Client: The target is DNA-directed RNA polymerase subunit Rpo5 from Candidatus Aenigmatarchaeota archaeon.

Target sequence: MTEKEVNILKHFLVPEHVILSDEEKKELLERLNIKLEQLPKLSHKDAVVKAIDAVERDVIKITRDSPTAGVTTYYRLVIKG

Starting nanobody, numbered sequentially along the chain: EVQLVESGGGLVQAGGSLGLSCSASGLTFSDNVNGWYRQAPGKQREFVARISPKGIIMYADTVKGRFTISRDNAKNTVYLQMNSLKPEDTAVYYCSSIDDDSVEYWGQGTLVTVSS

Computed backbone of the complex, before any changes:
Amino acid sequence: MTEKEVNILKHFLVPEHVILSDEEKKELLERLNIKLEQLPKLSHKDAVVKAIDAVERDVIKITRDSPTAGVTTYYRLVIKG
Amino acid sequence: EVQLVESGGGLVQAGGSLGLSCSASGLTFSDNVNGWYRQAPGKQREFVARISPKGIIMYADTVKGRFTISRDNAKNTVYLQMNSLKPEDTAVYYCSSIDDDSVEYWGQGTLVTVSS
């Protein structure tokens, strides 16, 4: 892939990644009726985690806005590993 | 050896202000995620504020608008300015630093007491 093709993928296909506040994390876990450790995991070494300076035990909200699928939201727990 | 040392704690009246600082040796704060945590008697340690290498800042919801974290890279020092203090802010405040391998470094803590 050329640098131009990588830039297009970065521009159009990269979901938004936001670290949840303490209150947002609490609200999420209550709404889903789960414990923190039950969230799907994301390594602290992941490129996205490093890009936003997230740390272990952060919960990352991932939002993808697709013209065909609409807005899709995921949550991931950052772990060591 | 890595050593983090907090200072600036003390007794202050409700509504007052207090500035904390944390100096490090054996590591470079600008490379790490640096933060402040606090622990009141009988409670678990809770997150207060942090600043990342890229300058991304986060606050606990309970302190937003009253507390400000900053970093002086030349002095290898992290600060916490606490304004509009409440008795509920009474705690031992700990400085932390977390590297890109998730190794955590902690200071010994400094006591902040807010009286009414």
């Amino acid at each position: 892939m050329t640098e131009k093709e990588v830039n297009i993928l970065k521009h159009f296909l990269v979901p938004e990644h936001v670290i949840l506040s303490d209150e947002e994390k609490k609200e999420l876990l209550e709404r889903l009726n789960i414990k923190l450790e039950q969230l799907p995991k994301l390594s602290h070494k992941d490129a996205v985690v490093k890009a936003i300076d997230a740390v272990e035990r952060d919960v990352i909200k991932i939002t993808r806005d697709s013209p065909t699928a609409g807005v899709t939201t995921y949550y991931r727990l950052v772990i060591k590993g | 050896e890595v050593q983090l040392v907090e200072s600036g704690g003390g007794l202050v009246q409700a509504g007052g202000s207090l500035g904390l600082s944390c100096s490090a040796s054996g590591l470079t704060f600008s490379d790490n995620v640096n933060g402040w945590y606090r622990q009141a008697p009988g409670k678990q340690r809770e997150f207060v504020a942090r600043i990342s290498p890229k300058g991304i800042i986060m606050y606990a919801d309970t302190v937003k608008g009253r507390f400000t974290i900053s970093r002086d890279n030349a002095k290898n020092t992290v600060y916490l300015q606490m304004n509009s203090l409440k008795p509920e802010d009474t705690a031992v405040y700990y400085c932390s630093s977390i590297d890109d391998d998730s190794v955590e470094y902690w200071g010994q803590g400094t006591l902040v007491t807010v009286s009414s």

Consultant: Every structure, gain and loss discussed here is computed rather than measured.

Client: The first round mutates the binder's proline 53 to lysine and lysine 54 to tyrosine. What happens?

Consultant: Predicted binding is reduced. Both residues sit in CDR2, but neither the starting design nor this variant has a reliable placement on the target, so contacts cannot explain the result.

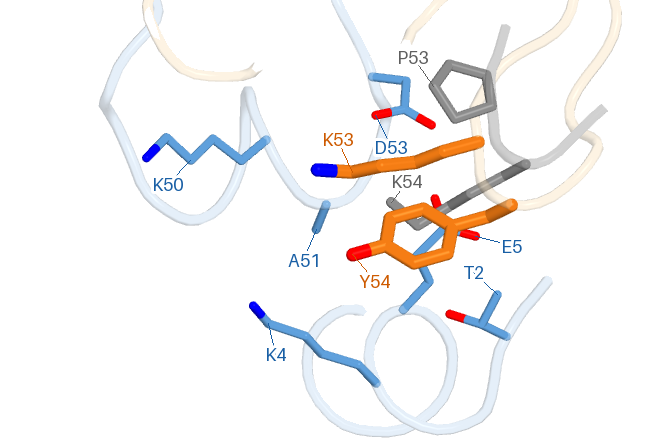
Proline 53 to lysine and lysine 54 to tyrosine, with old side chains gray, new ones orange, and target residues including Lys50, Ala51 and Asp53 blue. Only one of the repeated predictions is pictured each time, with dashes for its possible hydrogen bonds; the description keeps to bonds found in a majority of the models.

Client: What about valine 33 to alanine in CDR1, with isoleucine 98 to serine and serine 102 to leucine in CDR3?

Consultant: That set is predicted to be harmful. It removes hydrophobic bulk at two positions and adds it at another, and the binding mode stays uncertain.

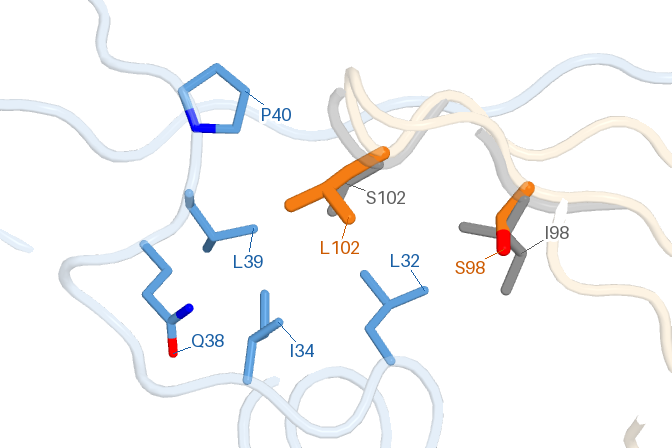
Serine 102 to leucine and isoleucine 98 to serine by target Leu32, Ile34 and Leu39, with the old binder laid onto the new pose.

Client: And lysine 54 to arginine with isoleucine 98 to leucine?

Consultant: Predicted binding is reduced relative to the start. Both swaps are conservative, keeping a positive charge and a hydrophobic side chain, and no dependable interface emerges.

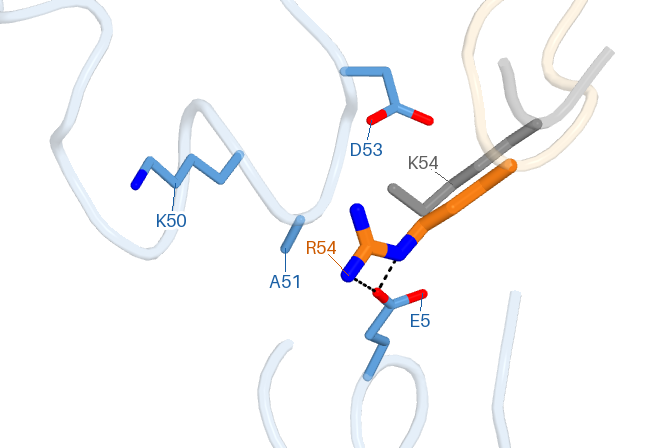
Lysine 54 to arginine, with target Glu5, Lys50, Ala51 and Asp53.

Client: Suppose lysine 54 to arginine comes with aspartate 101 to serine.

Consultant: This pairing is also predicted to be harmful. CDR3 sheds a negative charge, yet the nanobody still finds no convincing position.

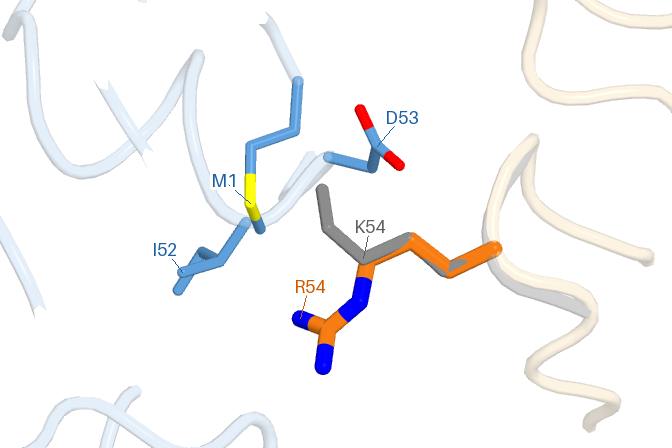
Lysine 54 to arginine by target Met1, Ile52 and Asp53, with the old binder superimposed on the new pose.

Client: How does lysine 54 to arginine fare alongside serine 102 to alanine?

Consultant: It leaves predicted binding reduced. Alanine removes a hydroxyl from CDR3, but the complex is too uncertain to say whether that matters.

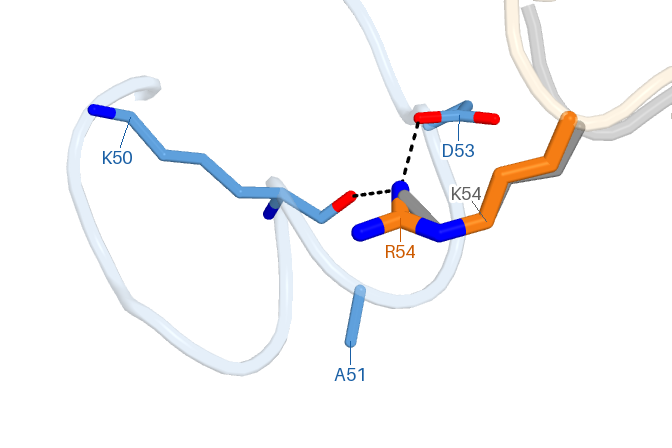
Lysine 54 to arginine, with target Lys50, Ala51 and Asp53.

Client: What of methionine 58 to phenylalanine with serine 102 to alanine?

Consultant: The pair is predicted to be harmful. A rigid ring replaces a flexible CDR2 side chain, again with no trustworthy contacts to compare. The starting design remains the running best.

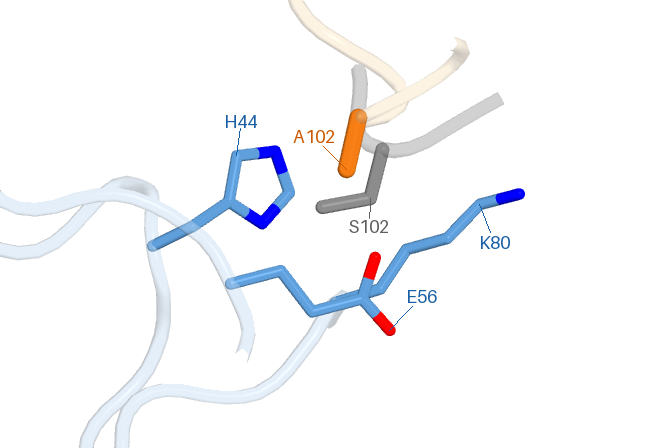
Serine 102 to alanine, with target His44, Glu56 and Lys80.

Client: Next come serine 52 to glycine and aspartate 101 to serine.

Consultant: Predicted binding is greatly improved, and both mutations enter the running best. The nanobody now has a credible placement, with CDR2 against the target's Asp53. Binder Gly52 only grazes that residue, while Ser101 in CDR3 brushes the target's His44 and Lys80.

Such light contacts suggest that an obstacle has gone: glycine may let CDR2 approach closely enough to form backbone hydrogen bonds. Ser101 brings no gain when paired with Arg54, which hints that glycine matters, but neither mutation is tested alone.

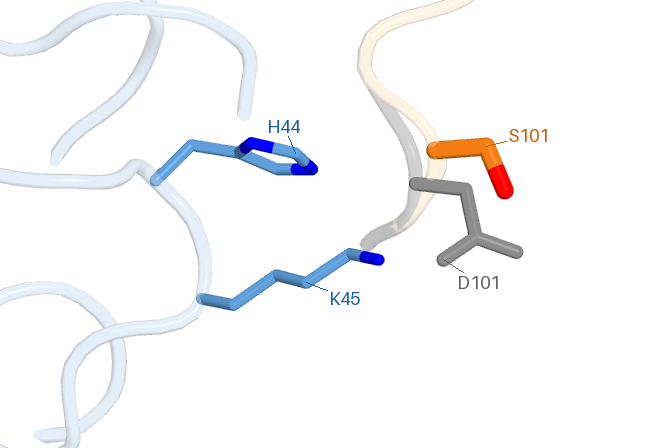
Aspartate 101 to serine, with target His44 and Lys45.

Client: From there, what do arginine 50 to lysine and isoleucine 56 to phenylalanine do?

Consultant: They are predicted to be very harmful, and the placement becomes unreliable. In the running best, binder Arg50 forms a salt bridge with target Asp58 and a hydrogen bond to the backbone of target Asp53. Ile56, also in CDR2, rests against target Ile52 and Asp53. Lysine keeps the charge but may not reach both partners as arginine's broad guanidinium group does, and phenylalanine may be too bulky.

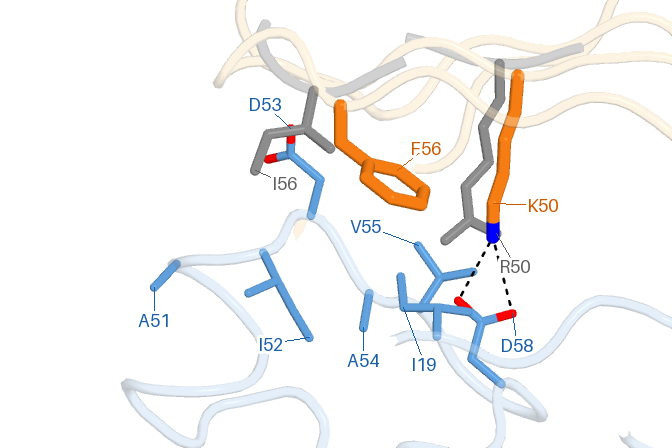
Isoleucine 56 to phenylalanine and arginine 50 to lysine, with target Ile52, Asp53 and Asp58.

Client: How about glycine 55 to histidine and valine 103 to threonine?

Consultant: Predicted binding is improved, so both are carried forward. In CDR2, His55 keeps glycine's backbone hydrogen bond to target Asp53, while position 103 in CDR3 has no lasting target contact before or after. Elsewhere, binder Val33 gains packing against Asp53 and binder Pro53 loses it. The loops may be settling differently, but the contacts give no clear cause.

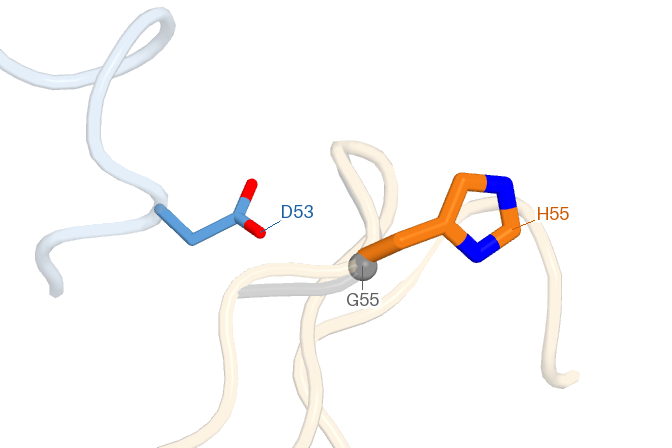
Glycine 55 to histidine, with target Asp53.

Client: What follows from arginine 50 to aspartate and serine 101 to glycine?

Consultant: Predicted binding is sharply reduced, with no well-defined complex left. Aspartate puts a negative charge where arginine pairs with the target's Asp58, plausibly turning attraction into repulsion. Binder Ser101 has little contact to lose, though glycine could loosen CDR3.

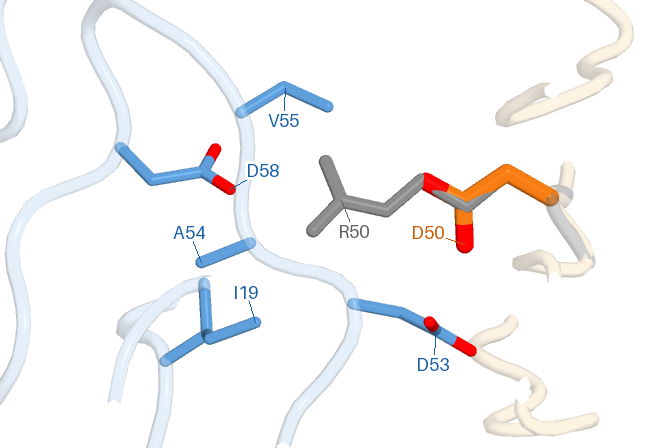
Arginine 50 to aspartate by target Asp53 and Asp58, with the variant laid onto the earlier design's pose.

Client: And valine 33 to tyrosine with glycine 52 to valine?

Consultant: These are predicted to be very harmful, and the binder's position becomes uncertain. In the running best, Val33 nestles against target Asp53 and Val55, and Gly52 lies right by that same aspartate. Enlarging both probably crowds this target loop, though either could be responsible.

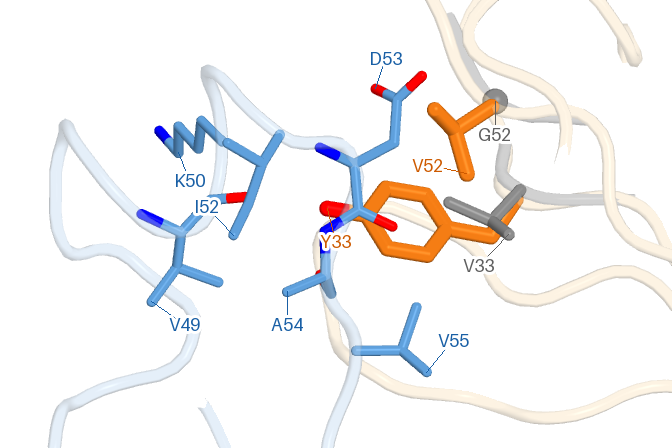
Valine 33 to tyrosine and glycine 52 to valine by target Asp53 and Val55, overlaid on the earlier design's pose.

Client: The next round combines lysine 54 to arginine, isoleucine 98 to glutamate and serine 101 to glycine.

Consultant: Predicted binding is greatly reduced, although the nanobody stays docked. Binder Glu98 still lies against target Val55, but brings a negative charge to that hydrophobic contact, close to target Glu56. Binder Arg54 trades packing on target Asp53 for a hydrogen bond to the backbone of target Lys50, and Gly101 remains peripheral.

Binder His55 also loses its backbone bond to Asp53, while binder Asp100 gains a salt bridge with target Lys50. The new polar contacts apparently fail to cover the costs.

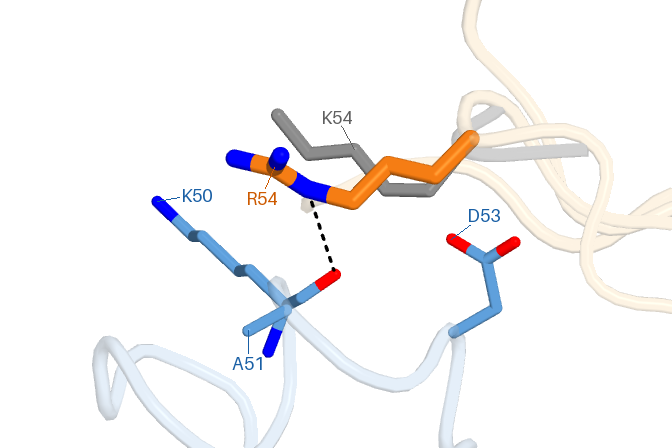
Lysine 54 to arginine, shown with target Lys50, Ala51 and Asp53.

Client: What about isoleucine 56 to valine and aspartate 100 to leucine?

Consultant: Together they are predicted to be harmful. Binder Val56 keeps the packing on target Ile52 and Asp53, and Leu100 in CDR3 keeps a backbone hydrogen bond to target His44. The contacts do not explain the loss.

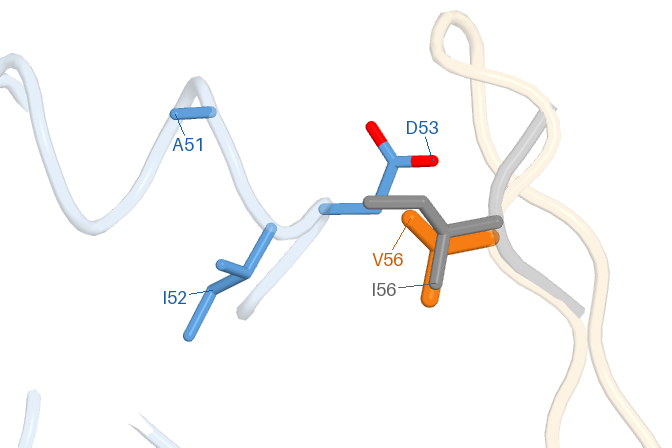
Isoleucine 56 to valine, with target Ala51, Ile52 and Asp53.

Client: How do arginine 50 to lysine and proline 53 to histidine fare?

Consultant: Predicted binding is strongly reduced, and the docking is no longer dependable. Binder Pro53 only skims the target's Asp53, though its ring may help shape CDR2. Every replacement of binder Arg50 so far unsettles the complex, which points to its bonds with target Asp53 and Asp58, although another mutation always accompanies it.

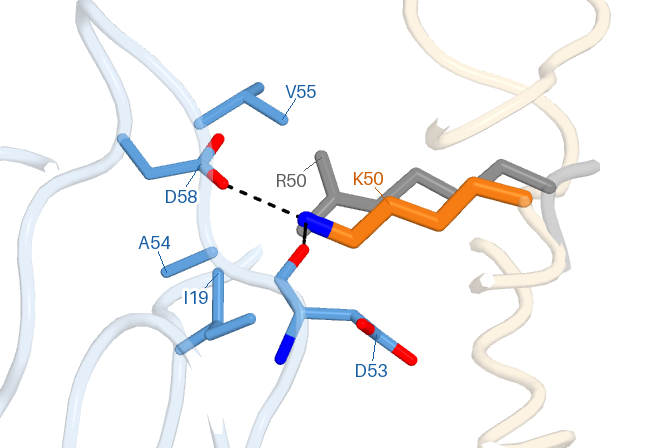
Arginine 50 to lysine, with target Ile19, Asp53 and Asp58.

Client: And histidine 55 to tyrosine with isoleucine 56 to arginine?

Consultant: That combination is predicted to be very harmful. Both positions keep their backbone bonds to target Asp53, and Arg56 still leans on target Ile52 and Asp53, so the contacts reveal little. A long, charged side chain may suit the hydrophobic Ile52 poorly.

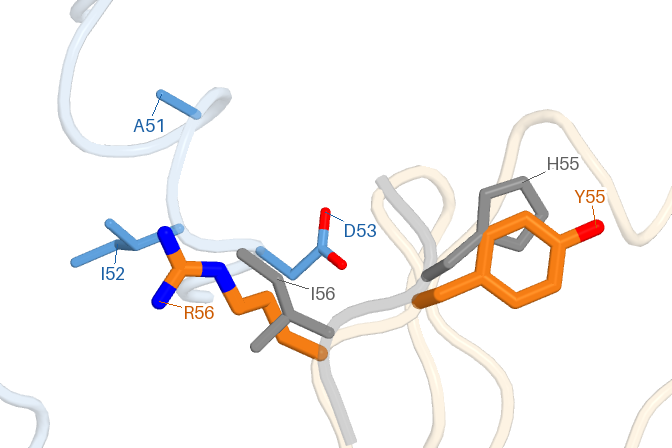
Isoleucine 56 to arginine and histidine 55 to tyrosine, with target Ala51, Ile52 and Asp53.

Client: What happens with asparagine 34 to aspartate, isoleucine 56 to valine and isoleucine 98 to valine?

Consultant: The trio is predicted to be helpful and joins the running best. The smaller valines preserve the isoleucines' contacts, Val56 with target Ile52 and Asp53, and Val98 with target Val55. Position 34 in CDR1 makes no consistent target contact either way, and binder Pro53 regains its packing on Asp53.

Trimming may allow a closer fit. However, Val56 also appears in the losing pair with Leu100, so no single mutation earns the credit.

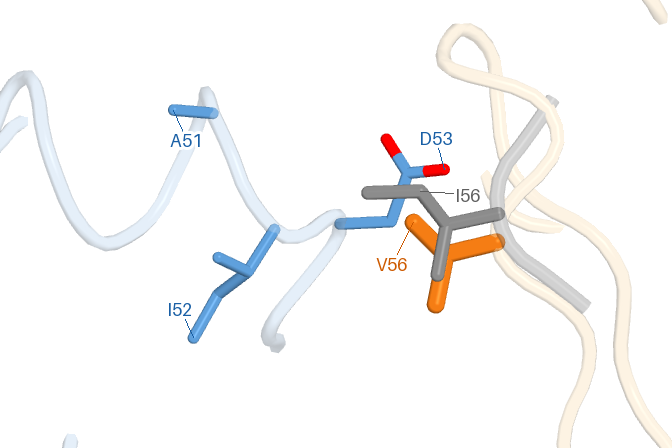
Isoleucine 56 to valine, shown with target Ala51, Ile52 and Asp53.

Client: What about valine 56 to tyrosine and aspartate 100 to asparagine?

Consultant: Predicted binding is reduced. Binder Tyr56 retains the contacts with target Ile52 and Asp53, and Asn100 retains the backbone bond to target His44. Binder Asp61 now sits near target Glu23, so the larger ring may shift the nanobody and bring like charges together.

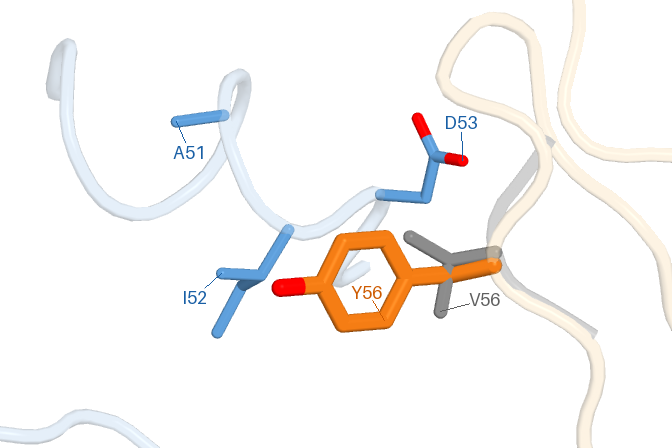
Valine 56 to tyrosine, with target Ala51, Ile52 and Asp53.

Client: And glycine 52 to glutamine, aspartate 100 to tryptophan and serine 102 to arginine?

Consultant: They are predicted to be very harmful, leaving no reliable binding mode. In the running best, Ser102 fits against target His44 and Lys80 and hydrogen-bonds to target Glu56. Arginine could crowd that site or repel Lys80, while glutamine fills the space glycine leaves beside target Asp53. All three side chains grow, and their effects cannot be separated.

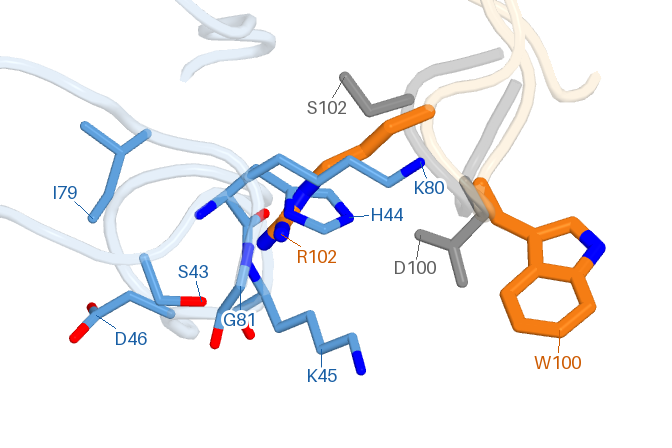
Serine 102 to arginine and aspartate 100 to tryptophan by target His44, Lys45 and Lys80, overlaid on the earlier design's pose.

Client: Which design is best overall?

Consultant: It is the one carrying asparagine 34 to aspartate, serine 52 to glycine, glycine 55 to histidine, isoleucine 56 to valine, isoleucine 98 to valine, aspartate 101 to serine and valine 103 to threonine. Its predicted binding is greatly improved over the start, with moderate confidence in the modelled interface.

Its sequence: EVQLVESGGGLVQAGGSLGLSCSASGLTFSDNVDGWYRQAPGKQREFVARIGPKHVIMYADTVKGRFTISRDNAKNTVYLQMNSLKPEDTAVYYCSSVDDSSTEYWGQGTLVTVSS

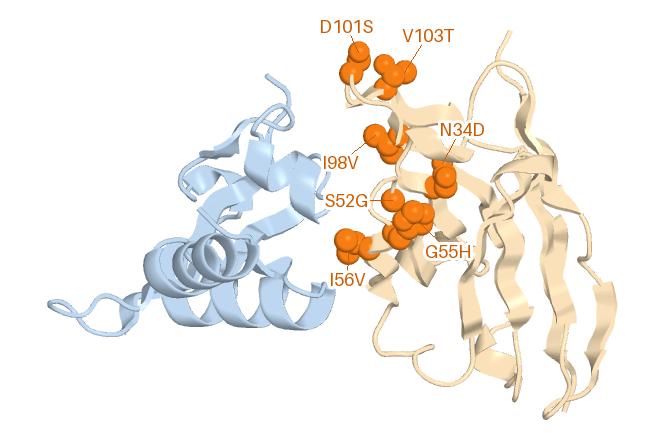
The whole final complex, with the target pale blue, the binder pale orange and side chains that differ from the start as orange spheres.

Client: So what does this target want from a binder?

Consultant: The predictions favor a close fit around the target's Asp53 loop. Binder Lys54, His55 and Val56 hydrogen-bond to that aspartate through their backbones, Pro53 packs against it, and glycine at 52 seems to leave the necessary room. Arginine is favored at binder position 50, where it links the same loop to target Asp58.

Modest hydrophobic side chains surround this core: binder Val33 and Val98 on target Val55, binder Val56 on target Ile52, and binder Met58 on target Ile19. In CDR3, the backbone of Asp100 bonds to target His44, and the small, polar Ser102 reaches target Glu56.

The predictions argue against replacing binder Arg50, adding bulk at 33, 52, 56 or 102, and putting a negative charge at 98. Variants replacing binder Lys54 or Asp100 also fare worse. Because the mutations always come in groups, each preference is an inference, but together they favor compact side chains that let the binder's backbone reach the target.